The target is the carrier domain of the mitochondrial acyl carrier protein of Saccharomyces cerevisiae: DQVSQRVIDVIKAFDKNSPNIANKQISSDTQFHKDLGLDSLDTVELLVAIEEEFDIEIPDKVADELRSVGETVDYIASNP

The starting binder is a nanobody (VHH), numbered sequentially rather than by an antibody scheme: DVQLVESGGGSVQAGGSLRLSCAASGKDLNILLLGWFRQAPGKEREGVAAGRTRRGKTYYADSVKGRFTVSLDNAENTVYLQMNSLKPEDTALYYCAALVRRRGAGGRNIFEDYWGQGTQVTVSS

Modelled complex:
Amino acid sequence: DQVSQRVIDVIKAFDKNSPNIANKQISSDTQFHKDLGLDSLDTVELLVAIEEEFDIEIPDKVADELRSVGETVDYIASNP
Amino acid sequence: DVQLVESGGGSVQAGGSLRLSCAASGKDLNILLLGWFRQAPGKEREGVAAGRTRRGKTYYADSVKGRFTVSLDNAENTVYLQMNSLKPEDTALYYCAALVRRRGAGGRNIFEDYWGQGTQVTVSS
């Protein structure tokens, strides 16, 4: 799944200054705060990188509700 | 090879104000987001405020909303943090951070975080 892998690649590259994430298994169930320890600003940084990667715009209301890898992948797949 | 240079830290009494600055420089900069993080002794690093270079949207931690204002000067790749109504709880090492997009081999996007060395803010009661 190219979308899922690209999202995972961005997450891993983004967090290279936090080695706890670099070696973790990341799946669609992975939650940004609970599983990766990202605070709200960390999540903003991640989603900004996602927008750049896929050349999309995630509305602020949607961005506030994306809590997991799977939700993010689903949004991208539904909004090419 | 992005360099971030913070300034403006210092000591102030509770209720006071400080303004932090951070200038970003380097080759082929494509900065997506500029912002501030802080870390107090014995605590984990936390995000404080950030601004997007496109669209101008700003973001704040709940603990600083209404007291801190982040602003960007895109022409100078500089981010500012105006800190008002300072509290002892704001005492921390404040880091400037940049999210940069680079093009790697084959034209793929690479996303990198860059961090300054930090500037100390101390708020006495």
């Amino acid at each position: 799944d190219q979308v899922s892998q690209r999202v995972i690649d961005v997450i891993k590259a983004f967090d290279k200054n936090s080695p706890n994430i670099a070696n973790k298994q990341i799946s669609s169930d992975t939650q940004f705060h609970k599983d990766l320890g990202l605070d709200s600003l960390d999540t903003v940084e991640l989603l900004v990188a996602i927008e750049e990667e896929f050349d999309i715009e995630i509305p602020d209301k949607v961005a506030d509700e994306l809590r997991s890898v799977g939700e993010t992948v689903d949004y991208i797949a539904s909004n090419p | 090879d992005v360099q971030l240079v913070e300034s403006g830290g210092g000591s102030v009494q509770a209720g006071g104000s400080l303004r932090l600055s951070c200038a970003a420089s380097g080759k082929d900069l494509n900065i997506l987001l500029l912002g501030w993080f802080r870390q107090a002794p014995g605590k984990e690093r936390e995000g404080v405020a950030a601004g997007r270079t496109r669209r101008g949207k700003t973001y704040y931690a709940d603990s600083v909303k209404g007291r801190f204002t982040v602003s960007l000067d895109n022409a100078e790749n500089t981010v500012y943090l105006q800190m008002n109504s300072l509290k002892p709880e704001d005492t921390a090492l404040y880091y400037c951070a940049a999210l940069v997009r680079r093009r790697g081999a084959g034209g793929r996007n690479i996303f990198e975080d860059y961090w300054g060395q930090g500037t100390q803010v101390t708020v006495s009661s």

The site is mostly helical, with hydrophobic target residues (V10, F14, L41, V44, V48, A49) set among many acidic ones, including D42, E45, E51, E52 and E53. All structures and outcomes here are computed, not measured, and each change in binding reflects how a structure prediction model rates that variant's interface. Each trial makes a mutation in the baseline, the best binder so far.

Trial 1 is E112→D in CDR3, where the glutamate has no consistent partner on the target. By the model, the chance of binding is about the same. The shorter aspartate lies near the target's D15, a pairing of like charges that seems to cost little.

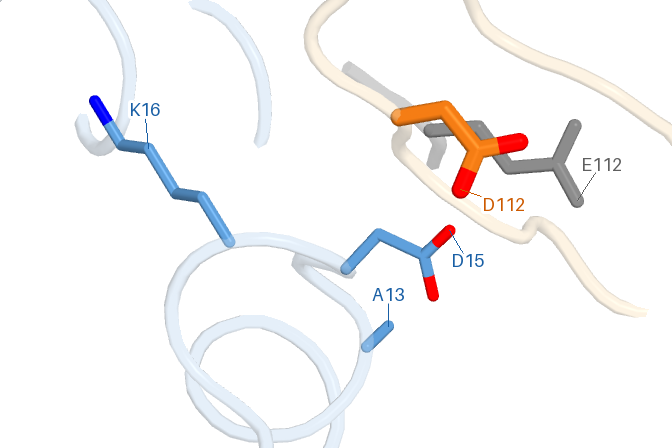
E112→D beside target A13, D15 and K16, with the old side chain in gray, the new one in orange and target residues in blue. Only one of the repeated predictions is pictured each time, with dashes for its possible hydrogen bonds; the description keeps to bonds found in a majority of the models.

Trial 2, D113→N, changes a CDR3 aspartate that sits close to another negative charge, the target's E45. The model finds this variant about as likely to bind as the baseline. Asparagine only grazes target F14 and E45, so removing the like charge appears insufficient by itself.

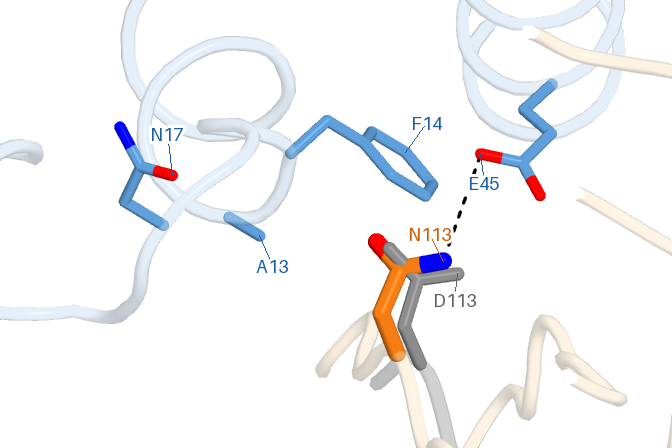
D113→N with target A13, F14, N17 and E45.

Trial 3 is L32→G, at a CDR1 leucine that rests against target V48 and E52. Binding becomes far less likely in the model. The binder can no longer be placed with confidence, so there are no new contacts to interpret. Glycine may both remove useful packing and loosen the loop.

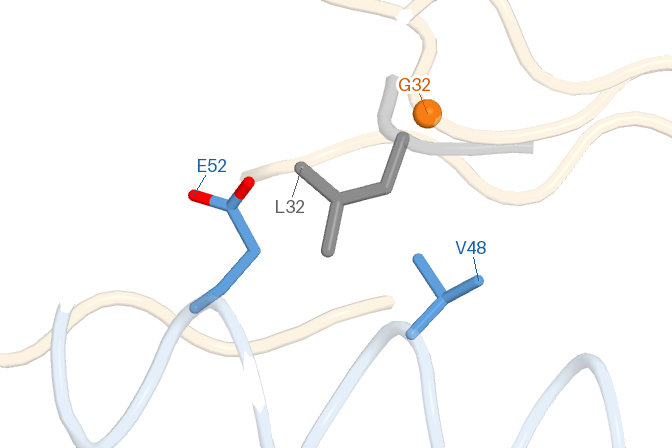
L32→G with target V48 and E52.

In trial 4, R55→P replaces a CDR2 arginine that forms salt bridges with target E51 and E57. The predicted likelihood of binding hardly moves. Proline makes no lasting contact, which suggests that these bridges add little, perhaps because water competes well for the charges. The baseline keeps R55.

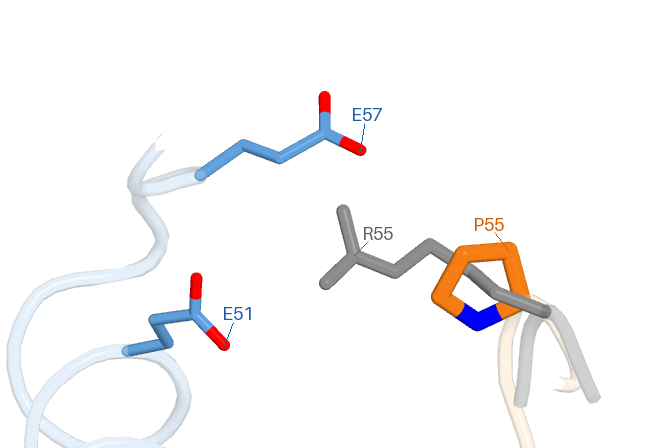
R55→P with target E51 and E57.

Trial 5, F111→R, alters a CDR3 phenylalanine nestled among target V10, A49, E52 and E53. The variant is less likely to bind, by the model. Arginine still touches target A49 and forms a salt bridge with E53, but no longer packs against V10 or E52. Binder L32, L99 and N109 also lose their contacts with target V48, F14 and E53, respectively. A charge pair seems a poor exchange for the ring's packing.

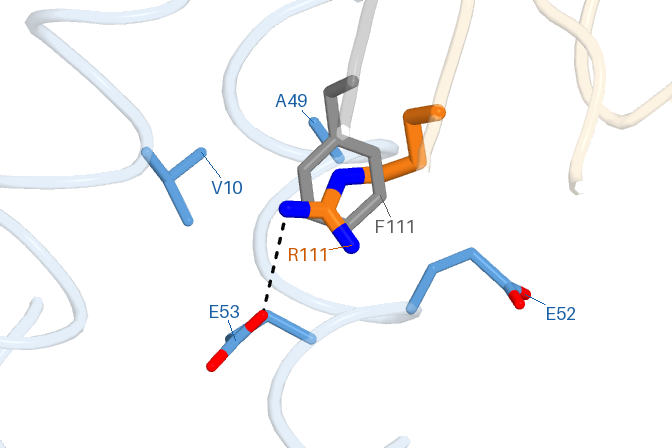
F111→R with target V10, A49, E52 and E53.

Trial 6 is Y59→W in CDR2, where the tyrosine leans on target V44. The model sees no real difference. Tryptophan covers target L41 as well as V44, while binder F37 reaches target L41 and binder K57 pairs with target E57. The added contacts bring no clear predicted benefit, and Y59 stays.

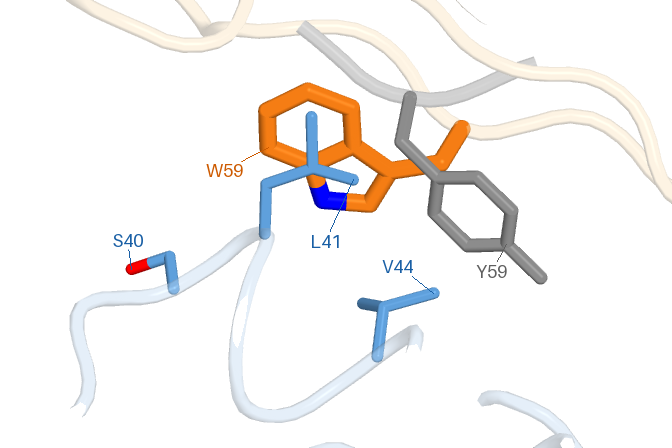
Y59→W with target S40, L41 and V44.

Trial 7 makes K57→H, at a CDR2 lysine that lies against target D60 in a salt bridge. Binding is predicted to be about as likely as before. Both the histidine and binder Y59 now hydrogen-bond to target D60, which may make up for the lost charge pair. The mutation is not kept.

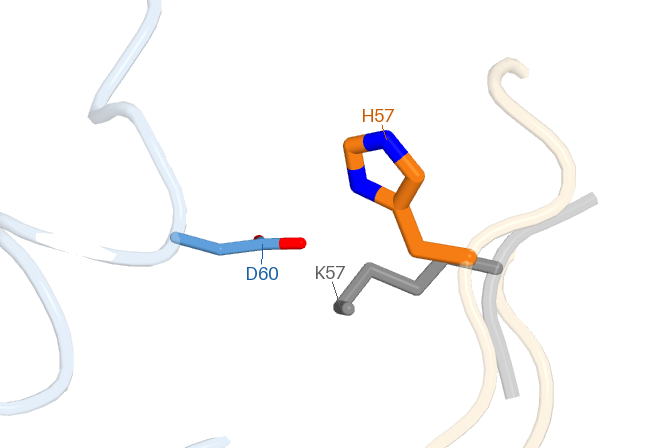
K57→H with target D60.

In trial 8, L32→Y puts an aromatic ring in place of the CDR1 leucine that contacts target V48 and E52. The model rates this binder less likely to bind. Tyrosine retains target E52 but loses V48. Together with the glycine result, this suggests that a medium-sized aliphatic side chain fits the space best.

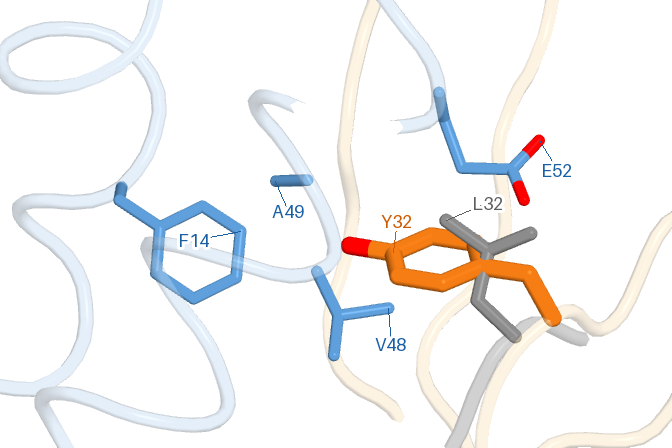
L32→Y with target F14, V48, A49 and E52.

Trial 9 is L99→R, at a CDR3 leucine tucked against target F14, E45 and V48. The modelled chance of binding falls steeply, and no reliable arrangement of the complex emerges. Although the target is acidic, this spot is largely nonpolar and probably cannot accommodate a long, charged side chain.

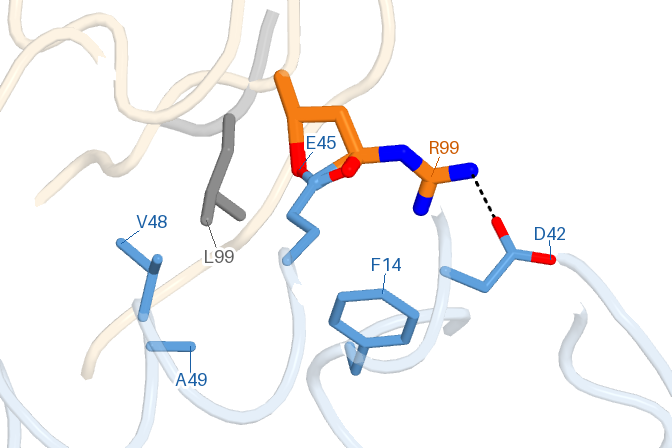
L99→R with target F14, D42, E45, V48 and A49.

Trial 10, D113→R, reverses the charge of the CDR3 aspartate near target E45. By the model, the variant is more likely to bind, and it becomes the baseline. Arginine lies against target F14 and forms salt bridges with D42 and E45, while the binder's framework residue F37 gains contact with target L41 and D42. Since neutral asparagine made little difference, the gain probably comes from these new interactions more than from relieving repulsion.

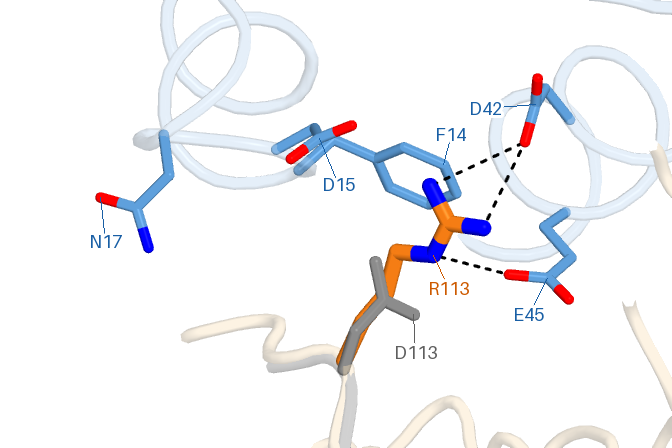
D113→R with target F14, D15, N17, D42 and E45.

Trial 11 is R113→S, replacing the arginine that contacts target F14, D42 and E45. Predicted binding becomes less likely, so R113 stays. Serine hydrogen-bonds to target E45, but apparently lacks the reach and charge to substitute for arginine.

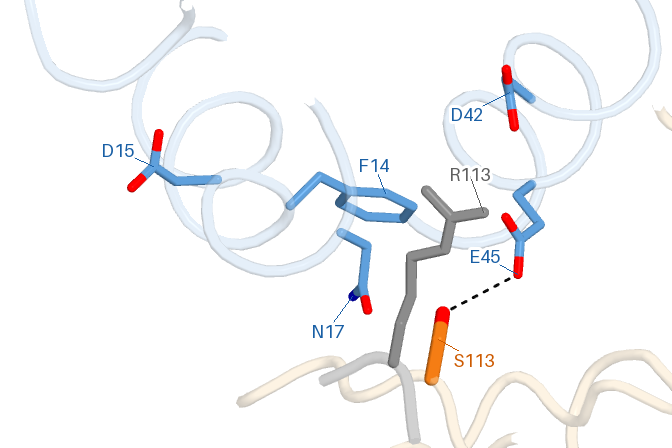
R113→S with target F14, D15, N17, D42 and E45.

In trial 12, A50→T changes a CDR2 alanine that touches target L41. The model judges binding more likely, and T50 joins R113 in the baseline. Threonine touches the same target leucine, while binder F37 and K57 stop packing against target D42 and D60, respectively. These contacts do not explain the gain.

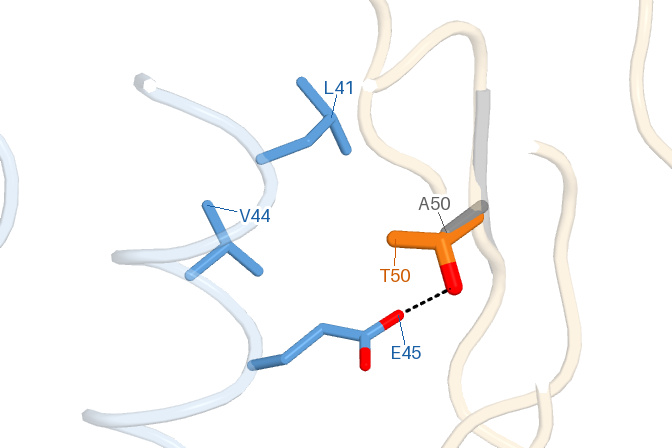
A50→T with target L41, V44 and E45.

Trial 13, T50→L, places a larger side chain where that threonine meets target L41. The two versions are about equally likely to bind in the model. Leucine spreads across target L41, V44 and E45, binder F37 regains target D42, and binder R55 pairs with target E51. There seems to be room for extra bulk but no further reward, and the baseline keeps T50.

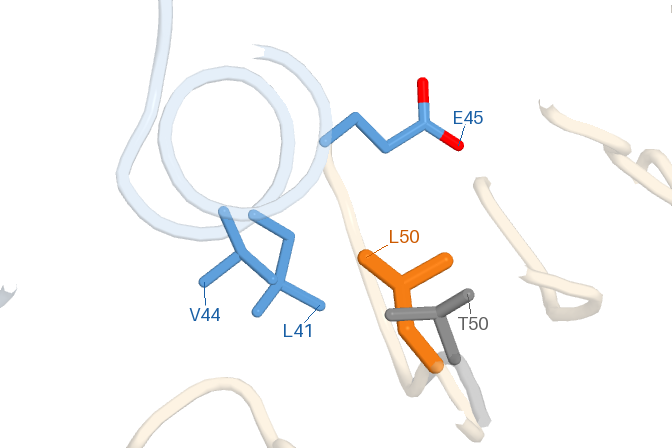
T50→L with target L41, V44 and E45.

Trial 14 is F111→L. In the baseline, this CDR3 ring contacts target V10, A49, E52 and E53, and the residue's backbone hydrogen-bonds to that of target F14. The mutation lowers the predicted likelihood of binding. Leucine reaches only target A49 and E52, and the binder shifts. Binder R52 moves from target V48 to V44, binder R55 picks up target E51 and the I58 backbone, and binder F37 and G47 let go of target E45 and D39. With arginine also falling short here, the broad ring appears to help hold the binder in place.

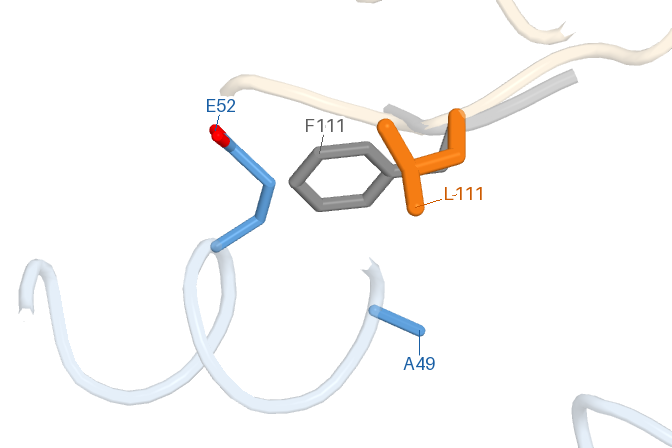
F111→L with target A49 and E52, the old binder superimposed on the new pose.

Trial 15 makes L33→M in CDR1, where the leucine sits against target E45 and V48. This variant is more likely to bind, according to the model, and M33 is carried forward. Methionine has the same partners, while binder T50 gains contact with target E45 and binder L32 loses target V48. The flexible, unbranched chain may settle better on the helix, though the contacts alone give no clear reason.

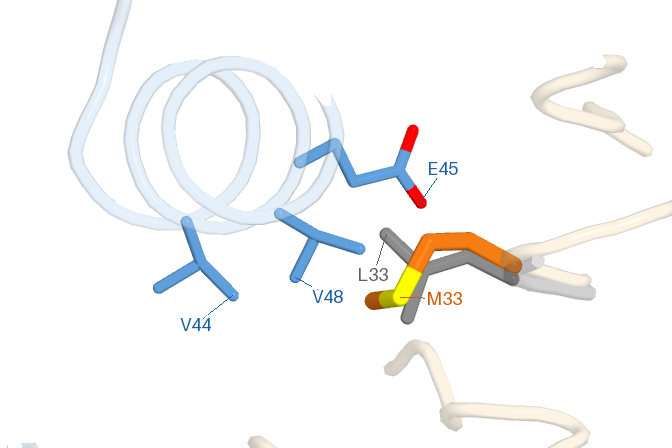
L33→M with target V44, E45 and V48.

Trial 16 is R113→T. The CDR3 arginine now forms salt bridges with target D15, D42 and E45, and meets F14 through both packing and a backbone hydrogen bond. The model finds the variant far less likely to bind. Threonine contacts only target K16. Binder R55 gains packing against target E57, but binder T50 loses target E45 and binder L99 loses target V48 and A49. Removing the arginine thus seems to unsettle the neighbouring hydrophobic contacts too.

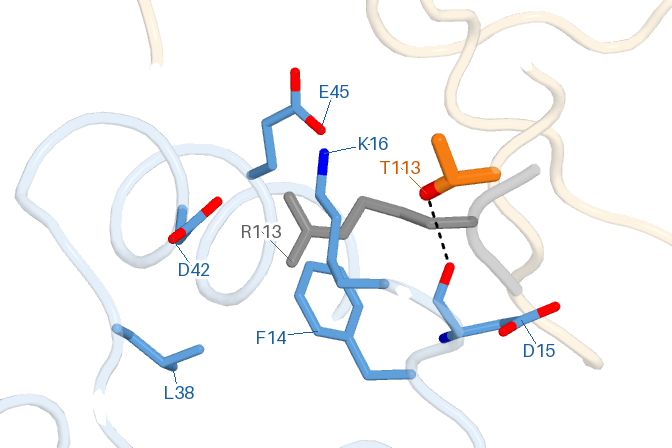
R113→T with target F14, D15, K16, L38, D42 and E45.

In trial 17, N109→R replaces a CDR3 asparagine that hydrogen-bonds to target E53. The computed chance of binding is essentially unchanged, and N109 stays. Arginine lies along target E53, hydrogen-bonds to the backbone of E52 and E53, and forms a salt bridge with D55. It also approaches the target's positive R6, and binder F111 loses target V10, so gains and costs may cancel.

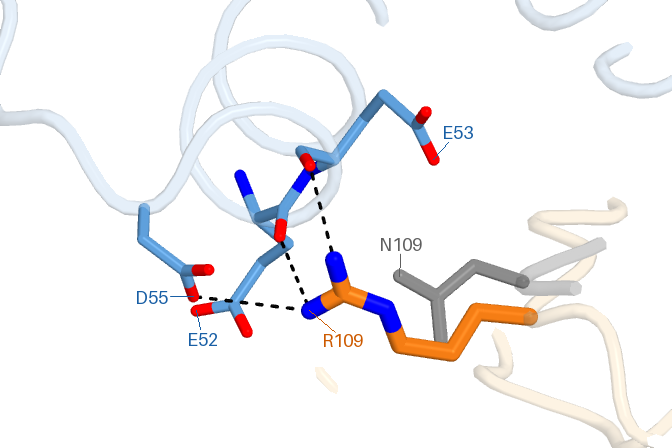
N109→R with target E52, E53 and D55.

Trial 18 is E112→I, at a CDR3 glutamate that in this baseline touches target A13 and forms a salt bridge with K16. By the model, binding is neither clearly more nor less likely, and E112 stays. Isoleucine merely brushes target A13, F14 and K16. As with aspartate earlier, the identity of this side chain appears to matter little.

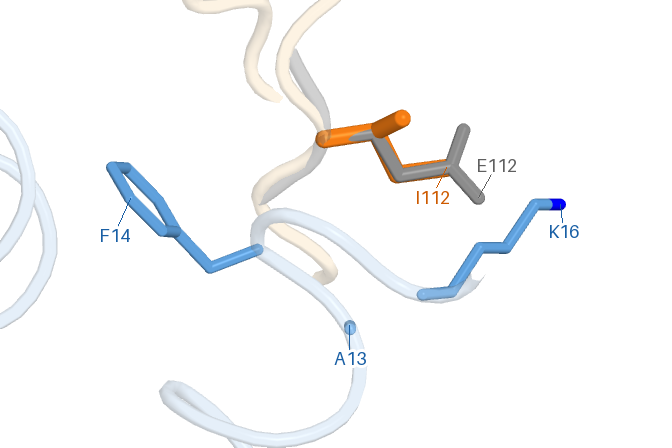
E112→I with target A13, F14 and K16.

The best design is L33→M + A50→T + D113→R, which has a confidently predicted interface and is, by the model, far more likely to bind than the starting nanobody: DVQLVESGGGSVQAGGSLRLSCAASGKDLNILMLGWFRQAPGKEREGVATGRTRRGKTYYADSVKGRFTVSLDNAENTVYLQMNSLKPEDTALYYCAALVRRRGAGGRNIFERYWGQGTQVTVSS

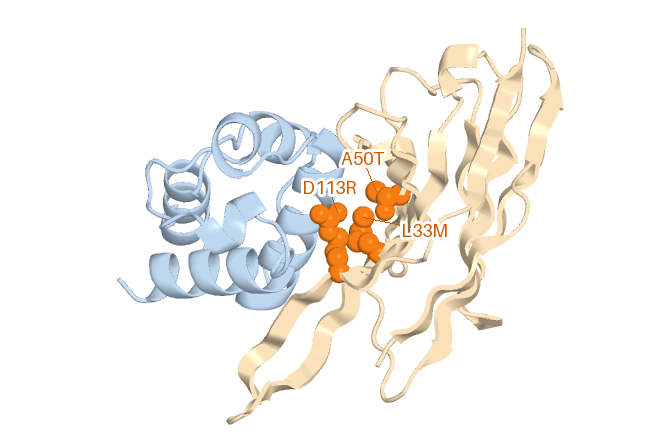
The whole final complex, with the target in pale blue, the binder in pale orange and the side chains that differ from the start as orange spheres.

Against this target, the predictions favor a binder that covers the hydrophobic helical surface and places positive charge selectively. They prefer leucine at binder positions 32 and 99, methionine at 33 against target E45 and V48, and phenylalanine at 111 against target V10 and A49. At binder position 113 they favor arginine, which can lie on target F14 while reaching D15, D42 and E45. At binder position 50, threonine does better than alanine and about as well as leucine. Binder positions 55, 57, 59, 109 and 112 tolerate the substitutions tried, with no clear gain even where contacts are added. The predictions argue against glycine or tyrosine at 32, leucine at 111, short side chains at 113, and arginine at the hydrophobic positions 99 and 111, however acidic the surrounding surface.